# A helical minibinder against Regulator of G protein signaling 21

Target, Regulator of G protein signaling 21: MPVKCCFYRSQTTEAMTWSENMDTLLANQAGLDAFRTFLKSEFSEENVEFWLACEDFKKTKNAEKIASKARMIYSEFIEADAPKEINIDFSTRDLISKNIAEPTLKCFDEAQKLIYCLMAKDSFPRFLKSEIYKKLVNSQQVPNHKKWLPFL

Starting binder, 68 residues: MSEQIRRMARRQLKNAGREVSQKADQFSEEKLAEMQRLMNEISALIEDPDGDEDEIYALLYELFDLVQ

Co-folded model of the target and the binder:
């Protein structure tokens, strides 16, 4: 597998740090809401919506619902011209399309990793510099606002 | 500019363009013409091999402000 998340050695130390802090932000509802709002302001909210849909999908216990939930994600995010089509390469999209007839809980894992890396490398650093993020930190009234900033 | 970032810019432009089309009757003809000219300029820069990422995103942010 030639593609890994943003952890390849060709990435800078800063990019690896953003990825670690993004995990913390996505686990916090206020942080997630602010990040979603930021992505919406850049017309790219499908990225976090897809990531969240995949997290929820992987919690599916009922085997009969796996196929229906997978096809809903496919039609909303993966299919060509889907209403919230995500930015993934053709080979990743093609593999999902071949597997969607008998989907597993892992069928979106590669796409989810690619989208996570895209956000960590591109959107998340911009979010941390945005007025939305500054307002989030201030509204929390938390003296230690560096819980999502590795160097401040 | 990396190909991954270029593809992302294309997606953002397409998403904003879809909203412009959906809300077209809410904009003046002058504003729609400005948005269309801006989208055309952004598209040309994205497809230019020498296109400058900072310029592309500056123009994208101008478009985003107009649409909202």
């Amino acid at each position: 597998m030639p593609v890994k998340c943003c952890f390849y050695r060709s990435q800078t130390t800063e990019a690896m740090t953003w990825s670690e802090n993004m995990d913390t932000l996505l686990a916090n509802q206020a942080g997630l809401d602010a990040f979603r709002t930021f992505l919406k302001s850049e017309f790219s909210e499908e990225n976090v919506e897809f990531w969240l849909a995949c997290e929820d999908f992987k919690k599916t216990k009922n085997a009969e619902k796996i196929a229906s939930k997978a096809r809903m994600i496919y039609s909303e995010f993966i299919e060509a011209d889907a209403p919230k089509e995500i930015n993934i390469d053709f080979s990743t999209r093609d593999l999902i399309s071949k597997n969607i007839a008998e989907p597993t809980l892992k069928c979106f894992d590669e796409a989810q990793k690619l989208i996570y890396c895209l956000m960590a490398k591109d959107s998340f650093p911009r979010f941390l510099k945005s007025e939305i993020y500054k307002k989030l930190v201030n509204s929390q009234q938390v003296p230690n606002h560096k819980k999502w900033l590795p160097f401040l | 500019m990396s190909e991954q970032i270029r593809r992302m810019a294309r997606r953002q432009l397409k998403n904003a363009g879809r909203e412009v089309s959906q809300k077209a009757d809410q904009f003046s003809e002058e504003k729609l013409a400005e948005m269309q000219r801006l989208m055309n300029e952004i598209s040309a820069l994205i497809e230019d091999p020498d296109g400058d990422e900072d310029e592309i995103y500056a123009l994208l942010y101008e478009l985003f402000d107009l649409v909202q």

The site combined target helices bearing Glu42, Glu46, Leu118, Lys121, Asp122 and Arg126 with loops bearing Phe43, Glu85 and Asn87. The binder met it with helices 1 and 3. All structures were computed, and each effect reported here rests on a model's assessment of the predicted interface rather than on measurement.

## Helix 1 between the target's Leu118 and Asn87

The first variant had alanine in place of Met8 and histidine in place of Arg11, both in binder helix 1, and predicted affinity increased sharply. Met8 had packed against the target's Ser44 and Leu118, while alanine kept only Leu118. Arg11 had formed a salt bridge with the target's Glu85, whereas histidine hydrogen-bonded to Glu46 and the Glu85 backbone and rested against Asn87. The compact ring seemed suited to linking these groups, though this variant could not separate the two mutations. It became the current lead.

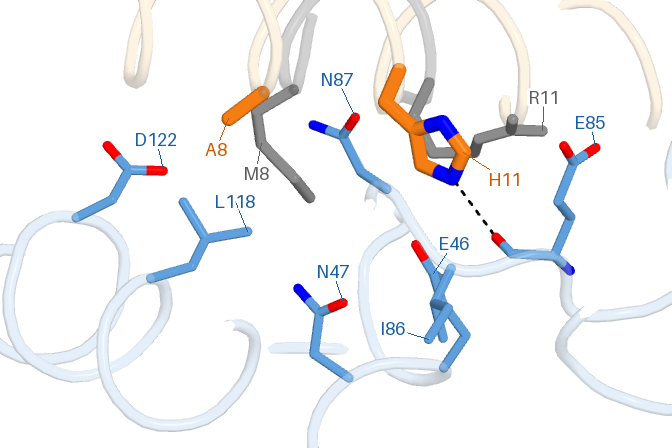
Alanine in place of Met8 and histidine in place of Arg11 near the target's Glu46, Glu85, Asn87 and Leu118, with old side chains gray, new ones orange and target residues blue. In every panel, a dashed line is a polar contact in that particular model; the text follows the consensus of the predictions, so the two can differ.

With leucine in place of Ala8, predicted affinity decreased steeply. Leucine lay against the target's Asp122 instead of Leu118, trading a nonpolar partner for a charged one. The space probably suited a small side chain better, and alanine stayed.

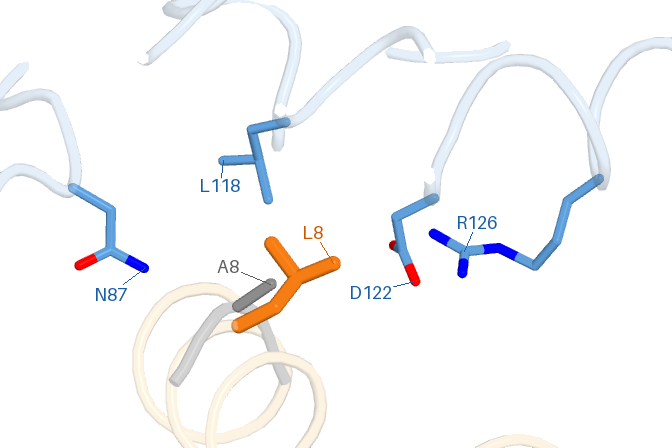
Leucine in place of Ala8, with the target's Leu118 and Asp122.

Asparagine in place of Arg7 increased predicted affinity and was carried forward. Both helix 1 residues made a backbone hydrogen bond with the target's Asn87, so the local contact did not explain the gain. Elsewhere, binder Arg18 acquired a hydrogen bond to the backbone of the target's Pro83.

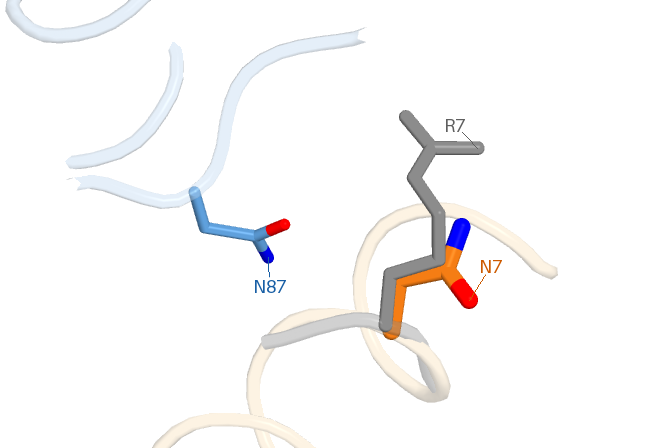
Asparagine in place of Arg7, with the target's Asn87.

## Helix 1 beside the target's Glu42 and Phe43

Predicted affinity increased with asparagine in place of Gln12, making this variant the current lead. The amide, one carbon shorter, kept the hydrogen bond to the backbone of the target's Glu42. Binder Asn7 added a hydrogen bond to Asn87, and in helix 3, Glu53 gained a salt bridge to the target's Arg126 while Tyr57 settled against Glu42. The shorter side chain may have let helix 3 seat better, outweighing lost contacts that included Arg18's bond and the salt bridge from binder Lys14 to Glu85.

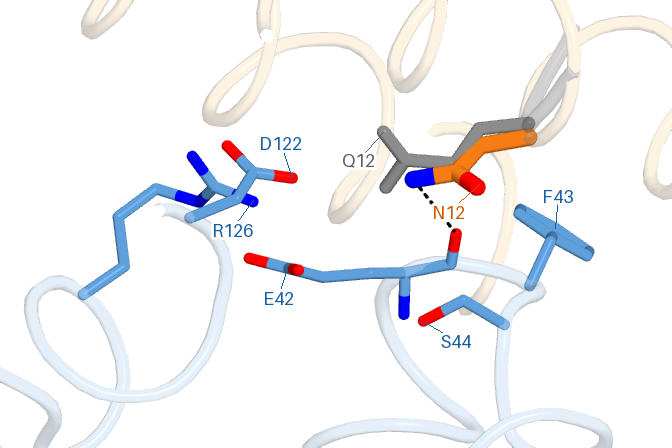
Asparagine in place of Gln12, with the target's Glu42, Phe43 and Arg126.

Restoring arginine in place of His11 caused a large decrease in predicted affinity. Arginine formed a salt bridge with the target's Glu46, bonded to the Phe43 backbone and lay along Phe43 and Ser44, but gave up histidine's contacts with Glu85 and Asn87. Binder Ile5 also left the target's Asp122. Histidine was kept, its link between Glu46 and the loop apparently worth more than a charge pair on this acidic surface.

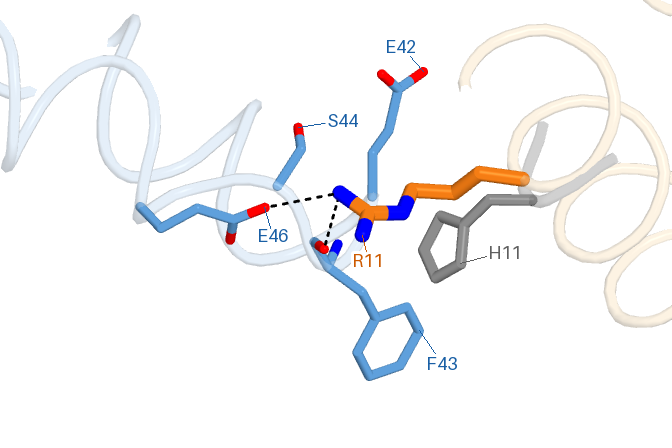
Arginine in place of His11 near the target's Phe43, Ser44 and Glu46, with the old binder laid onto the new pose.

Methionine in place of Ala16 left predicted affinity about the same. Both nonpolar side chains packed on the target's Phe43, though with methionine present, binder Leu63 lost touch with that ring. The extra bulk seemed tolerated without benefit, and the current lead kept alanine.

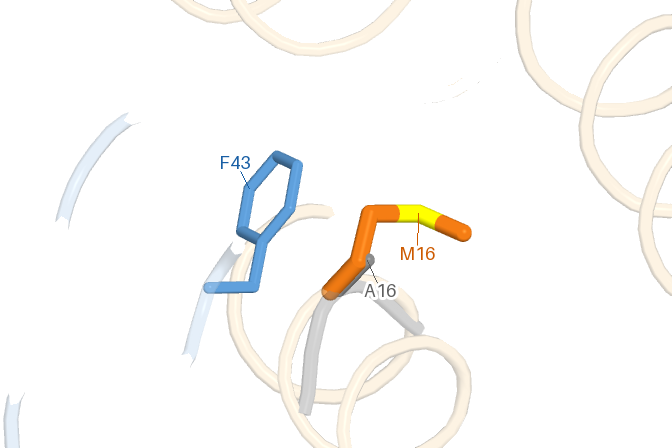
Methionine in place of Ala16, with the target's Phe43.

## Helices 3 and 1 around the target's Glu42, Arg126 and Lys121

A variant with glutamine in place of Tyr57 showed a large decrease in predicted affinity and was dropped. From binder helix 3, tyrosine had packed on the target's Glu42 and Arg126 and hydrogen-bonded to Arg126. Glutamine only lay against Arg126, and binder Glu53 lost its salt bridge to that residue. A flexible amide probably supported the arginine less well than a flat ring.

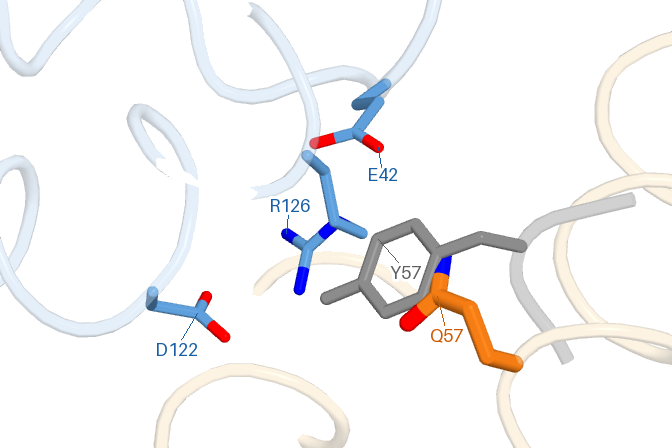
Glutamine in place of Tyr57, with the target's Glu42 and Arg126.

With histidine in place of Tyr57, predicted affinity hardly moved. Histidine no longer packed on the target's Glu42 but retained both the packing and the hydrogen bond with Arg126. This suggested that a polar aromatic ring against the arginine was the important feature. Tyrosine remained in the current lead.

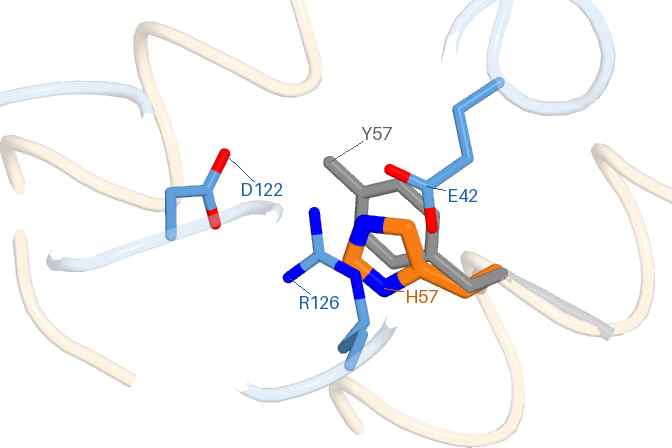
Histidine in place of Tyr57, with the target's Glu42 and Arg126.

Leucine in place of Asn12, in helix 1, decreased predicted affinity markedly and was rejected. Although similar in size, leucine could only pack against the target's Glu42, having no group to bond with its backbone. The Glu53 salt bridge and Tyr57's contact with Glu42 also vanished. The hydrogen bond shared by glutamine and asparagine therefore appeared to help position the binder.

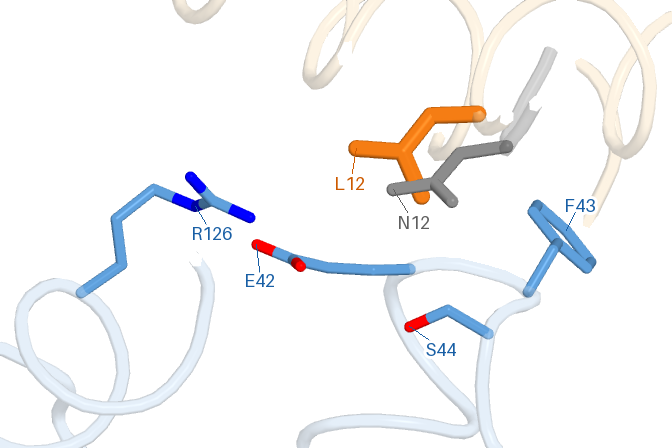
Leucine in place of Asn12, with the target's Glu42, Phe43 and Arg126.

Predicted affinity was essentially unchanged by alanine in place of Ser2. Neither residue, in the loop preceding binder helix 1, made steady contact with the target. Binder Gln4 regained packing on the target's Leu118 without evident benefit, and serine stayed.

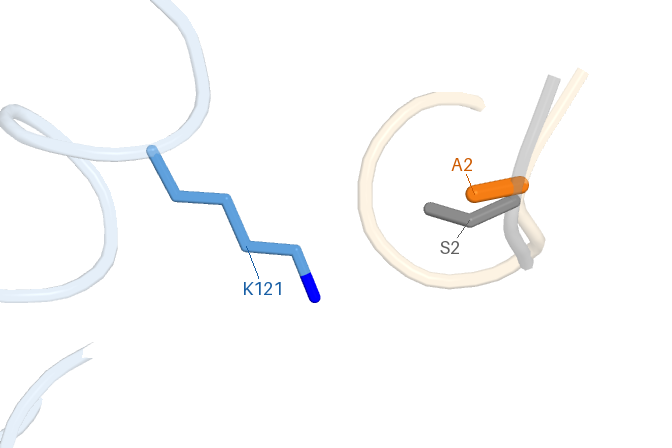
Alanine in place of Ser2, with the target's Lys121.

For arginine in place of Tyr57, predicted affinity decreased sharply. The model could not place this variant with confidence, so its contacts were unknown. Replacing the ring with a positive charge beside the target's Arg126 plausibly caused repulsion, and the mutation was discarded.

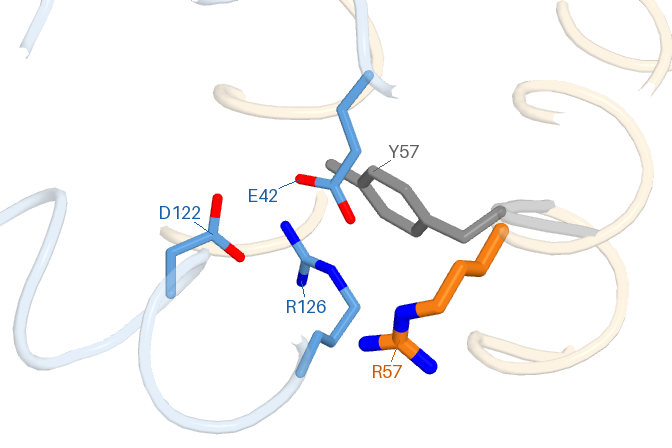
Arginine in place of Tyr57 near the target's Glu42 and Arg126, with the variant laid onto the earlier design's pose.

Alanine in place of Lys14, together with glutamate in place of Tyr57, decreased predicted affinity greatly. No reliable binding arrangement emerged, and neither mutation was kept. Lys14, in helix 1, had only grazed the target's Glu85. Glutamate might have paired with Arg126, but it lacked a ring and would have sat near the acidic Glu42. That fitted the other results at position 57, though a cost from losing Lys14 could not be excluded.

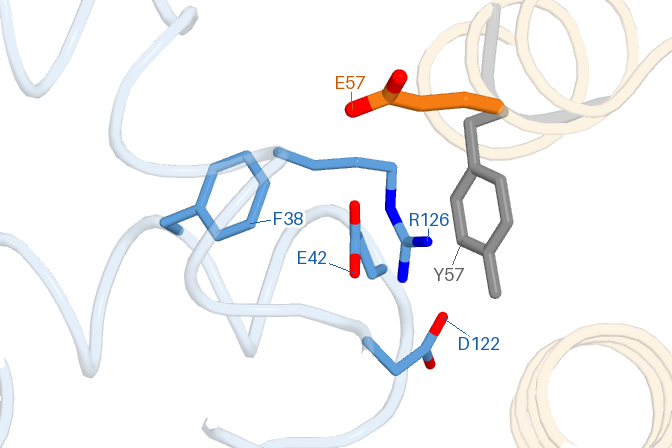
Glutamate in place of Tyr57 near the target's Glu42, Asp122 and Arg126, with the variant laid onto the earlier design's pose.

## Helix 1 across the target's Glu46, Phe43 and Lys121

Tyrosine in place of His11 brought a steep decrease in predicted affinity, and the binder's position became uncertain. Histidine has two ring nitrogens available for hydrogen bonds, whereas tyrosine is longer and has a single hydroxyl. It probably could not bridge the target's Glu46 and the Glu85 backbone in the same space, so histidine stayed.

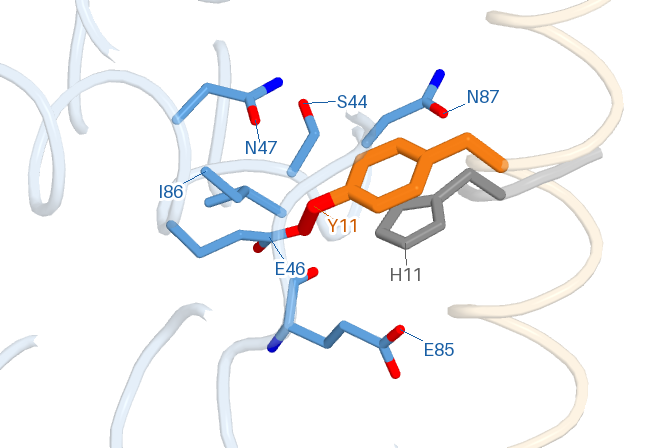
Tyrosine in place of His11, with the target's Glu46, Glu85 and Asn87.

Predicted affinity decreased strongly with serine in place of Ala16. Serine still touched the target's Phe43, but binder Asn12 lost its bond to the Glu42 backbone, and Ile5 and Tyr57 lost packing contacts. Since methionine had been tolerated, the likely problem was a polar hydroxyl against the phenyl ring, or serine's weaker preference for helices. Alanine was retained.

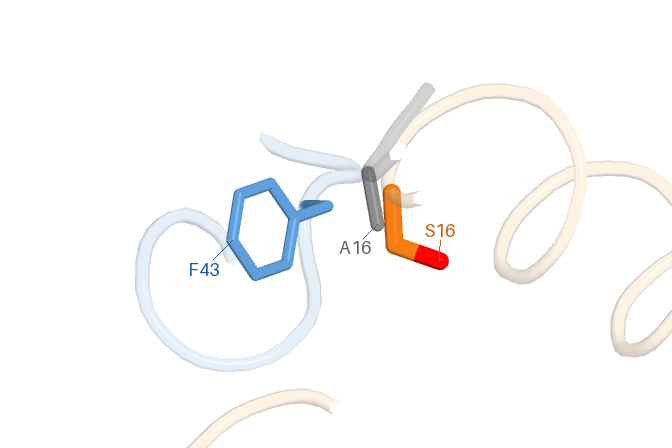
Serine in place of Ala16, with the target's Phe43.

Lysine in place of Gln4 also led to a large decrease in predicted affinity and was set aside. Glutamine had hydrogen-bonded to the target's Lys121. The variant yielded no dependable model of the complex, but lysine cannot accept that bond and would presumably have put two positive charges together.

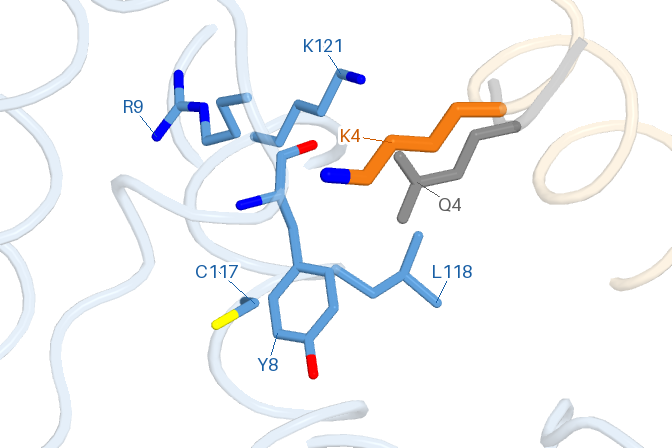
Lysine in place of Gln4 near the target's Leu118 and Lys121, with the variant laid onto the earlier design's pose.

With valine in place of Gln4 and aspartate in place of Ile5, predicted affinity decreased considerably. Valine packed on the target's Phe7 and Lys121 without a hydrogen bond. Aspartate scarcely reached Lys121 and lacked isoleucine's packing on Asp122, which may have repelled it. The binder shifted, and His11 lost both its hydrogen bonds. Either mutation could have been responsible, and neither was adopted.

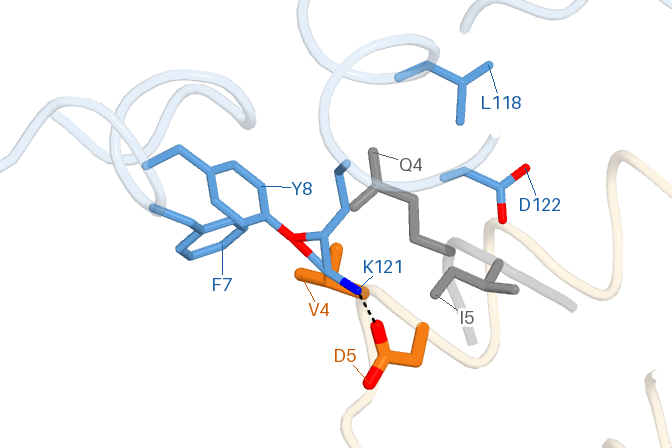
Valine in place of Gln4 and aspartate in place of Ile5, with the target's Phe7, Lys121 and Asp122.

Phenylalanine in place of both Ile5 and Leu63 made little difference to predicted affinity. Binder Phe5 kept the packing on the target's Asp122 and extended it to Lys121, while Phe63, in helix 3, packed on Phe43 as leucine had. The larger nonpolar side chains seemed to fit without net advantage, so the current lead stood.

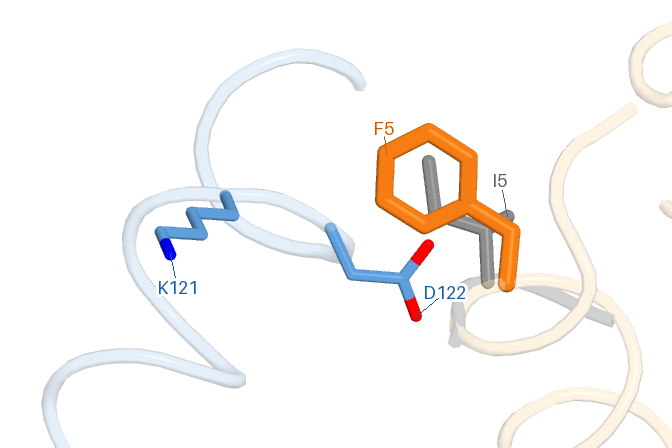
Phenylalanine in place of Ile5, with the target's Lys121 and Asp122.

## The whole interface

The best design was the variant that introduced Asn12, which also carried Asn7, Ala8 and His11. Its interface was confidently modelled, and its predicted affinity showed a large increase over the start.

Final binder: MSEQIRNAARHNLKNAGREVSQKADQFSEEKLAEMQRLMNEISALIEDPDGDEDEIYALLYELFDLVQ

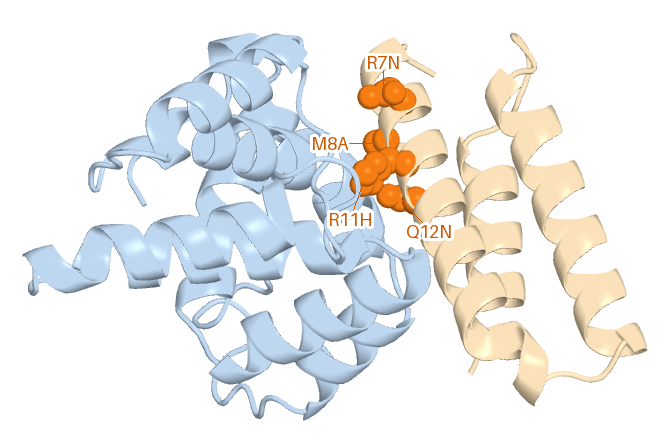
The whole final complex, with the target pale blue, the binder pale orange and side chains that differ from the start as orange spheres.

The predictions favored a binder with well-placed, mostly neutral hydrogen-bonding groups: histidine at 11 between the target's Glu46 and the Glu85 loop, a short amide at 12 for the Glu42 backbone, asparagine at 7 beside Asn87, and glutamine at 4 for Lys121. They also favored tyrosine or histidine at 57 against Arg126, alanine at 8, and nonpolar side chains at 5 and 16. Binder Asn15, Leu60, Leu63 and Phe64 joined Ala16 around the target's Phe43, and Tyr61 bonded to Glu42, although none of those five was tested alone.

The choices to avoid, by these predictions, were leucine at 8 or 12, arginine or tyrosine at 11, serine at 16, nonaromatic residues at 57, lysine at 4, and valine at 4 paired with aspartate at 5. Added salt bridges were no guarantee of higher predicted affinity, since the one from binder Lys14 to the target's Glu85 reappeared in several variants that fared the same or much worse.